Antibody swaps against Pantoea FliT

The starting antibody Fv covered a helical surface of the flagellar protein FliT from Pantoea, where charged side chains lay among nonpolar ones, along with the target's C-terminal tail.

Target sequence: MTEQDMQLLRDVLIGEATLAILNDNTRVSWPGILNKLNSFLKTESDIHRIDALKLAINDVSDEIKRRDALQRSAMGEFTMNSTDSYDDLTWH

Starting design: VH: EVQLVQSGAEVKKPGASVKVSCKASGYTFTSRNIHWVRQAPGQGLEWIGGIKPSRGETIYRRKFQGRVTMTADTSTSTVYMELSSLRSEDTAVYYCARSFLGYLKYWGQGTLVTVSS VL: DVQVTQSPSSLSASVGDRVTITCRSSQSLVGDLGFDLLSWYLHKPGKAPQLLIYEASNRASGVPDRFSGSGSGTDFTLTISSLQPEDFATYYCMQYRYNPLTFGQGTKVEIK

Structures and binding outcomes alike were computed, not measured, and however plausible they remain predictions. Numbering ran sequentially along each chain. Each mutant was built on and compared with the baseline, the best design up to that point.

1. Three light-chain swaps came together: Phe35 to Arg, Arg97 to Lys and Asn99 to Val. Phe35 had rested on target Lys54 and Asn99 on Leu89, while Arg97 grazed Tyr86 through Asp88. The predicted effect on binding was strongly unfavorable. No reliable pose emerged, and no single swap could be blamed.

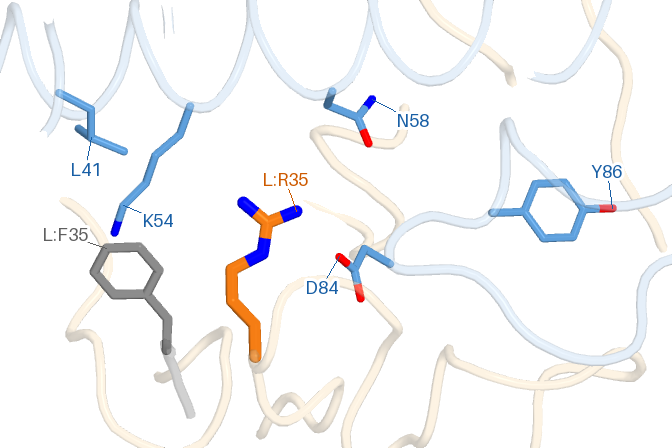
Light-chain Phe35 to Arg, with the old side chain gray, the new one orange, and target residues including Lys54 and Tyr86 blue. The close-ups each come from a single predicted structure, whose polar contacts are dashed; only those that persist from model to model count as bonds in the text.

2. Heavy-chain Ser31 to Tyr changed a CDR-H1 residue with no lasting target contact. Affinity was predicted to increase, and this mutant became the baseline. The ring lay against target Gln7, Arg10 and Leu55, and heavy-chain Thr28 gained a hydrogen bond to Gln7. Tyrosine probably covered surface that serine was too short to reach.

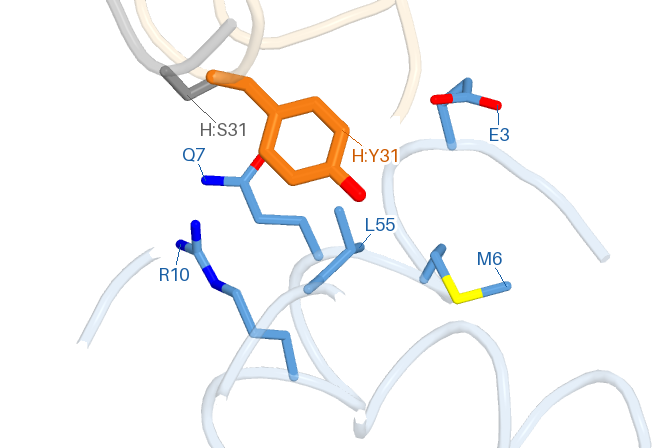
Heavy-chain Ser31 to Tyr, with target Gln7, Arg10 and Leu55.

3. Light-chain Glu55 to Asp shortened a CDR-L2 residue that leaned on target Lys54 and formed a salt bridge with it. Expected binding was essentially unaltered, and the baseline stayed. The bridge survived in a shifted pose, with contacts gained and lost elsewhere, suggesting that either acid could serve.

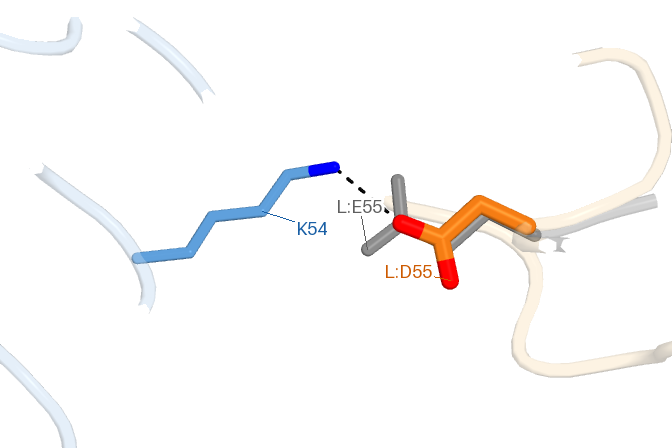
Light-chain Glu55 to Asp, with target Lys54.

4. Heavy-chain Tyr31 to Ser and Arg32 to Tyr joined light-chain Asp32 to Gln. Tyr31 had covered target Gln7, Arg10 and Leu55, Arg32 had met Leu55 and Asp59, and Asp32 had no regular partner. Against the baseline, the mutant was predicted to bind more weakly. Gln32 hydrogen-bonded to target Ser85 and Asp88, but apparently could not offset the reduced CDR-H1 packing and lost Asp59 salt bridge.

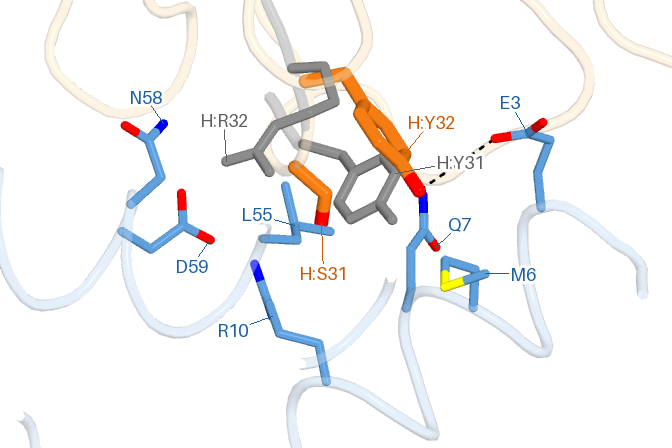
Heavy-chain Arg32 to Tyr and Tyr31 to Ser, with target Glu3, Gln7, Leu55 and Asp59.

5. The heavy chain took Tyr31 to Leu, Lys52 to Gly and Phe100 to Thr. Tyr31 had touched target Gln7, Arg10 and Leu55, Lys52 had met Asp62 and Trp91, and Phe100 had covered Met6 and Leu55. The modelled interaction became far weaker, with no dependable pose. Removing two rings and a salt bridge together probably cost too much.

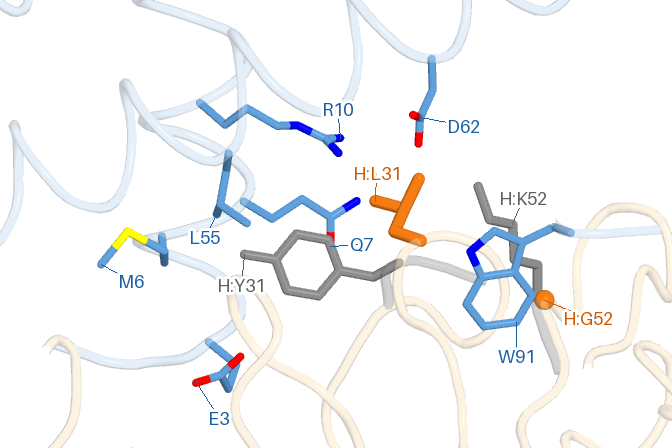
Heavy-chain Tyr31 to Leu and Lys52 to Gly, overlaid on the earlier pose, with target Gln7, Leu55, Asp62 and Trp91.

6. Heavy-chain Tyr106 to Asn replaced a CDR-H3 ring that touched and hydrogen-bonded to target Glu3. The computed call on binding was unfavorable. Asparagine held no persistent contact, probably for lack of reach, and heavy-chain Leu101 lost touch with target Asn58.

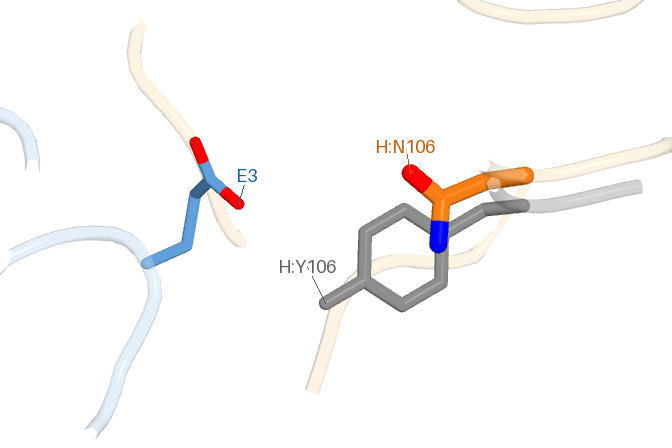
Heavy-chain Tyr106 to Asn, with target Glu3.

7. Heavy-chain Arg32 to Tyr was tried alone. Arginine had lain on target Leu55 and paired with Asp59, though close to the like-charged Arg10. Affinity was expected to decrease. Tyrosine hydrogen-bonded to target Glu3 and Gln7 instead, while heavy-chain Lys105 lost its salt bridge to Glu3. The lost charge pairs seemed to outweigh any relief from repulsion.

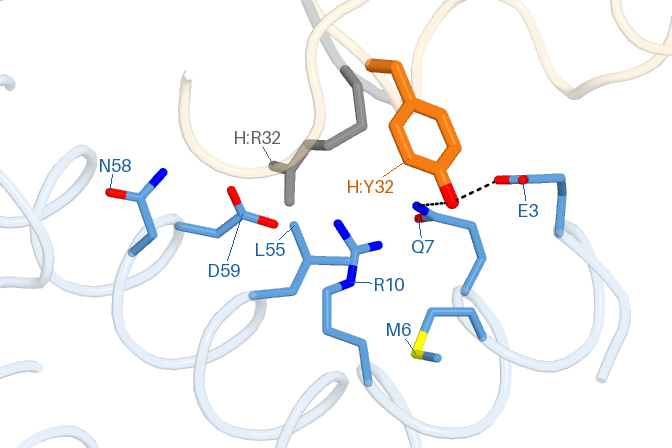
Heavy-chain Arg32 to Tyr, with target Glu3, Gln7, Arg10 and Asp59.

8. Heavy-chain Arg98 to Lys altered a CDR-H3 salt-bridge partner of target Glu3. Modelled binding was about unchanged, and arginine was kept. Lysine made the same bridge, so positive charge probably mattered more than shape.

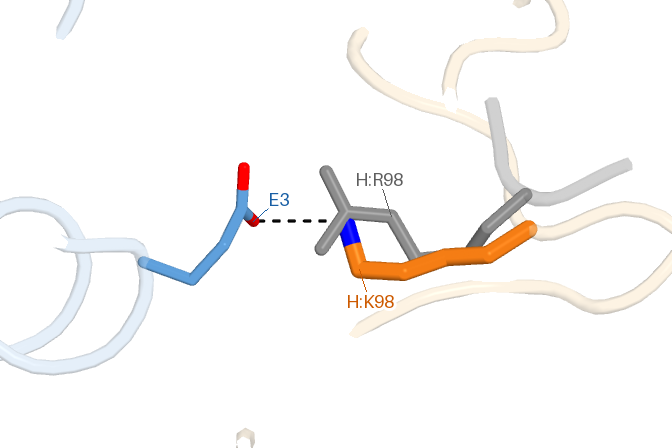
Heavy-chain Arg98 to Lys, with target Glu3.

9. Heavy-chain Ile51 to Asn and Thr58 to Asn accompanied light-chain Tyr54 to Phe. Ile51 had brushed target Trp91, Thr58 had shared a backbone hydrogen bond with His92, and Tyr54 had hydrogen-bonded to Asp51. The mutant was predicted to bind far more weakly than the baseline and could not be placed reliably. Losing the tyrosine hydroxyl was one possible cause, though it was not isolated.

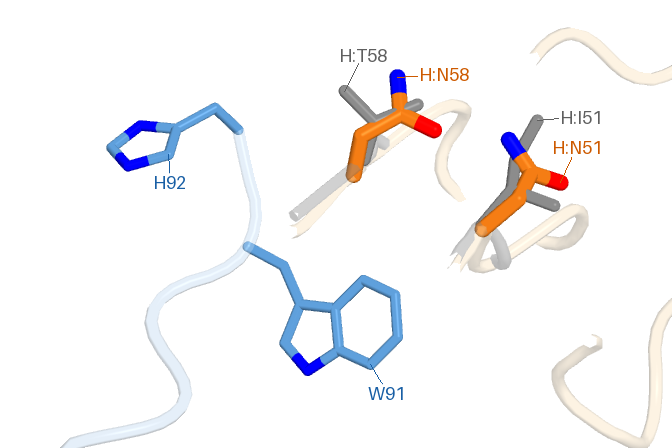
Heavy-chain Thr58 to Asn and Ile51 to Asn, overlaid on the earlier pose, with target Trp91 and His92.

10. Light-chain Asn99 to Tyr enlarged a CDR-L3 residue resting on target Leu89. The predicted interaction was neither clearly stronger nor weaker, and the baseline stood. In a different pose, tyrosine met target Ile47 and Ile50 and made a backbone hydrogen bond with Ser45. That rearrangement obscured the side chain's own contribution.

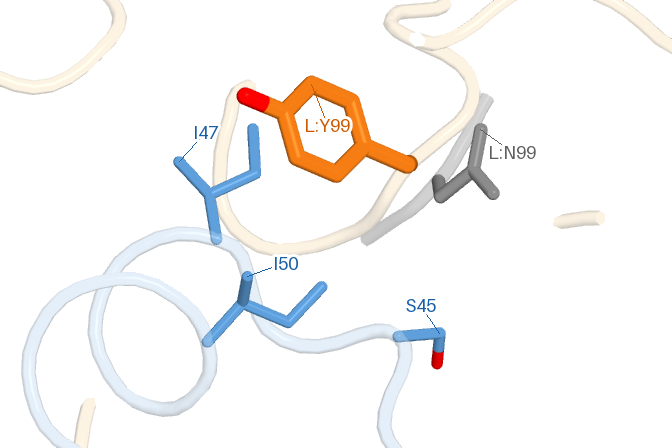
Light-chain Asn99 to Tyr, with the old binder overlaid on the new pose beside target Ser45, Ile47 and Ile50.

11. Light-chain Tyr54 to Leu changed only the framework residue that lay against and hydrogen-bonded to target Asp51. The computed verdict on binding was strongly unfavorable. No trustworthy pose remained, suggesting that the ring, its hydroxyl or both helped seat the antibody.

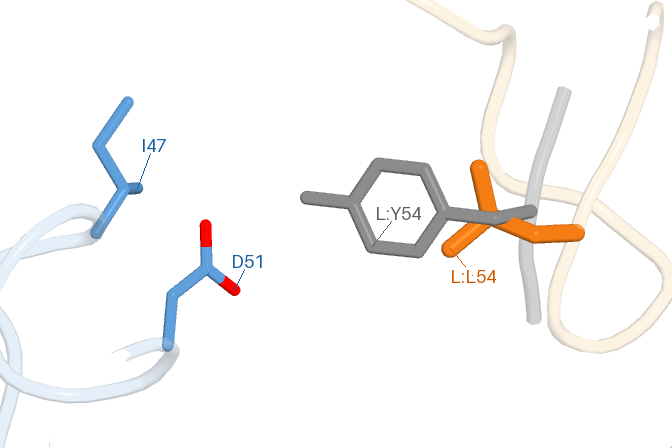
Light-chain Tyr54 to Leu, with target Ile47 and Asp51.

12. Heavy-chain Lys105 to Phe replaced another CDR-H3 salt-bridge partner of target Glu3. Predicted affinity fell. Phenylalanine found no stable partner, and Glu3 also lost its contact with heavy-chain Val2 and its hydrogen bond to heavy-chain Tyr106. Lysine may have held that cluster together.

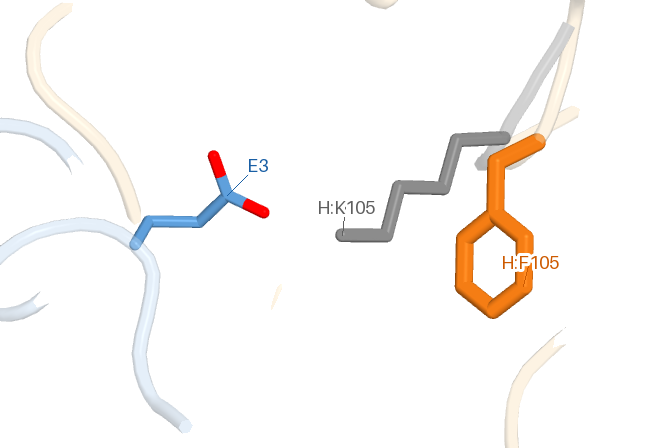
Heavy-chain Lys105 to Phe, with target Glu3.

13. The heavy chain received Arg32 to Ser, Ile59 to Phe and Leu101 to Gln. Arg32 had engaged target Leu55 and Asp59, Ile59 had lain along Leu89 through Trp91, and Leu101 had touched Lys54, Leu55 and Asn58. Expected binding was greatly diminished, with no credible pose. Loss of the Asp59 bridge may have contributed, as in the other Arg32 mutants.

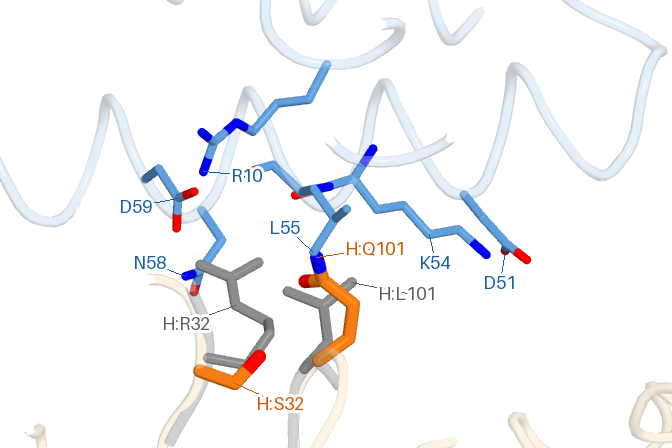
Heavy-chain Leu101 to Gln and Arg32 to Ser, overlaid on the earlier pose, with target Lys54, Leu55, Asn58 and Asp59.

14. Heavy-chain Gly56 to Ala added a methyl group where CDR-H2 skimmed target His92. Mutant and baseline were predicted to bind about equally, and glycine stayed. Alanine also only grazed His92, so the position seemed peripheral.

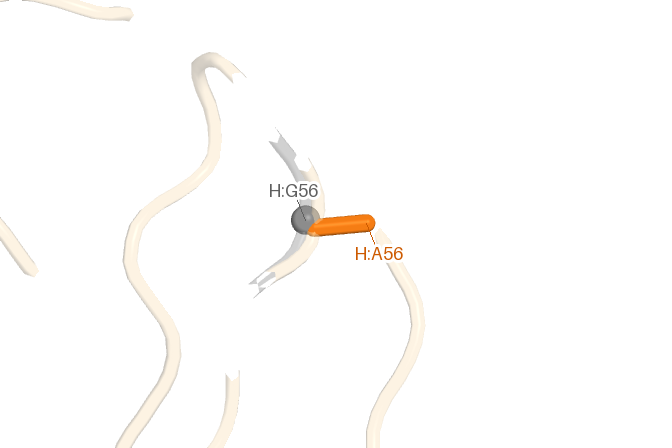
Heavy-chain Gly56 to Ala, with no target residue near enough to draw.

15. Heavy-chain Arg55 to Tyr and Leu101 to Asn came with light-chain Asn99 to Lys. Arg55 had pressed against the like-charged target Arg66, Leu101 against Lys54, Leu55 and Asn58, and Asn99 against Leu89. The modelled interaction grew stronger, and all three swaps entered the baseline. In a shifted pose, Tyr55 kept the Arg66 contact without the positive charge, and Lys99 reached target Trp91. Asn101 still touched target Lys54 and Leu55 while hydrogen-bonding to Asn58 and the backbone of Asp51 and Leu55. Target His92 traded its backbone hydrogen bond with heavy-chain Thr58 for one with heavy-chain Ser99. Reduced repulsion and a short amide suited to the helix were plausible reasons, but no swap could be credited alone.

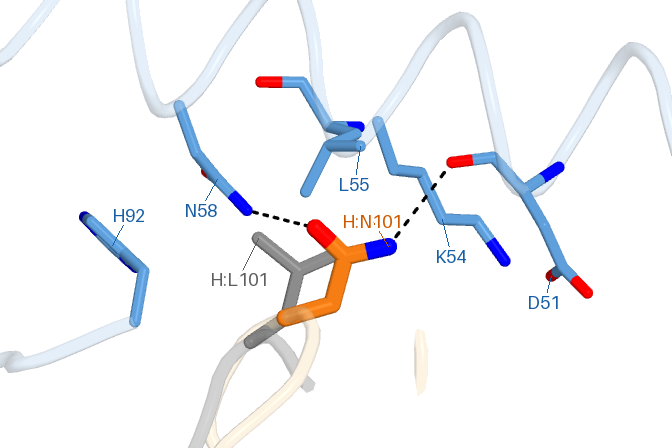
Heavy-chain Leu101 to Asn, with target Asp51, Lys54, Leu55 and Asn58.

16. Light-chain Asp32 to Asn neutralized a CDR-L1 residue with no consistent target contact. The predicted effect on binding was unfavorable. Asparagine only brushed target Tyr86, but the pose moved: heavy-chain Asn33 and Lys52 left target Trp91, and heavy-chain Ser99 lost its bond to target His92. Local contacts did not explain the shift.

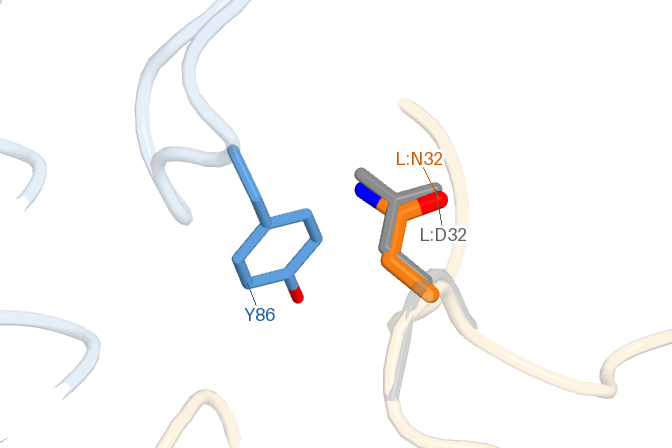
Light-chain Asp32 to Asn, with target Tyr86.

17. Heavy-chain Glu57 to Asn was combined with light-chain Leu33 to Lys and Lys99 to Asn. Glu57 and Lys99 had both touched target Trp91, while Leu33 covered Leu41 and Ile57. Affinity was expected to drop sharply. The pose shifted, with Asn57 on target His92, Lys33 on Tyr86 and Asn99 on Leu89. Withdrawing these positions from the tryptophan and the nonpolar patch probably hurt, though the effects could not be separated.

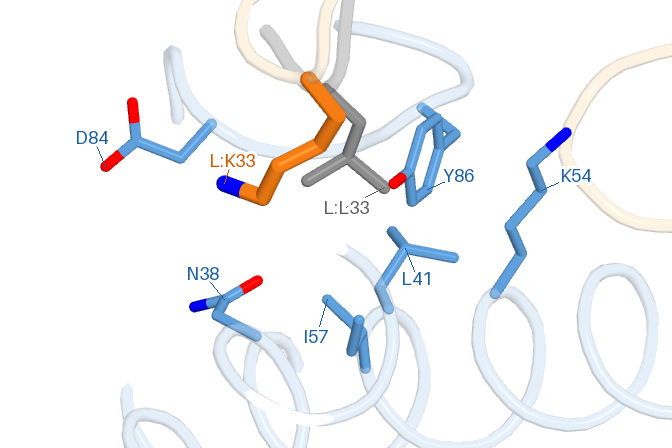
Light-chain Leu33 to Lys, with target Leu41, Ile57 and Tyr86.

The best design overall was mutant 15, carrying heavy-chain Ser31 to Tyr, Arg55 to Tyr and Leu101 to Asn, plus light-chain Asn99 to Lys. It was predicted to bind far better than the start, with moderate confidence in its interface.

Final design: VH: EVQLVQSGAEVKKPGASVKVSCKASGYTFTYRNIHWVRQAPGQGLEWIGGIKPSYGETIYRRKFQGRVTMTADTSTSTVYMELSSLRSEDTAVYYCARSFNGYLKYWGQGTLVTVSS VL: DVQVTQSPSSLSASVGDRVTITCRSSQSLVGDLGFDLLSWYLHKPGKAPQLLIYEASNRASGVPDRFSGSGSGTDFTLTISSLQPEDFATYYCMQYRYKPLTFGQGTKVEIK

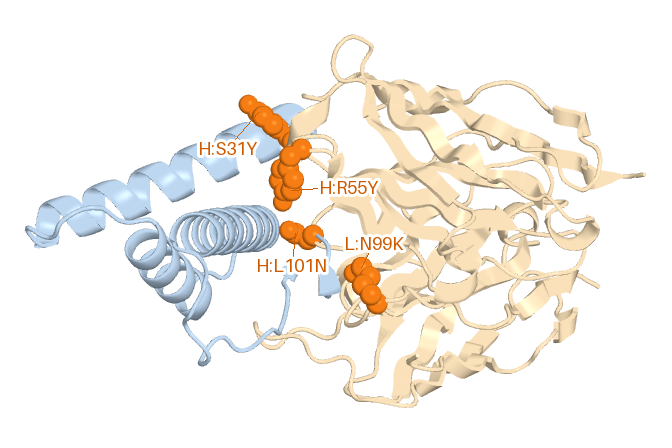
The final complex, with the target pale blue, the binder pale orange and side chains differing from the start as orange spheres.

On the helices, the predictions favored complementary partners for the target's acids. Target Glu3 suited heavy-chain Tyr106 and Lys105, with either Arg or Lys at 98. Target Asp59 suited heavy-chain Arg32, and target Asp51 suited light-chain Tyr54. Either acid at light-chain 55 served target Lys54, and tyrosine at heavy-chain 31, beside target Gln7, gave the only predicted gain traced to a single swap.

Less certainly, because the evidence came from combined swaps, they favored an uncharged ring at heavy-chain 55, a short amide at heavy-chain 101, and nonpolar side chains at heavy-chain 100 and light-chain 33. They also favored packing around target Trp91 from CDR-H2 and light-chain Lys99. They disfavored trading salt bridges for aromatic rings, shrinking the hydrogen-bonding tyrosines, and neutralizing light-chain Asp32, even though it had no steady partner on the target.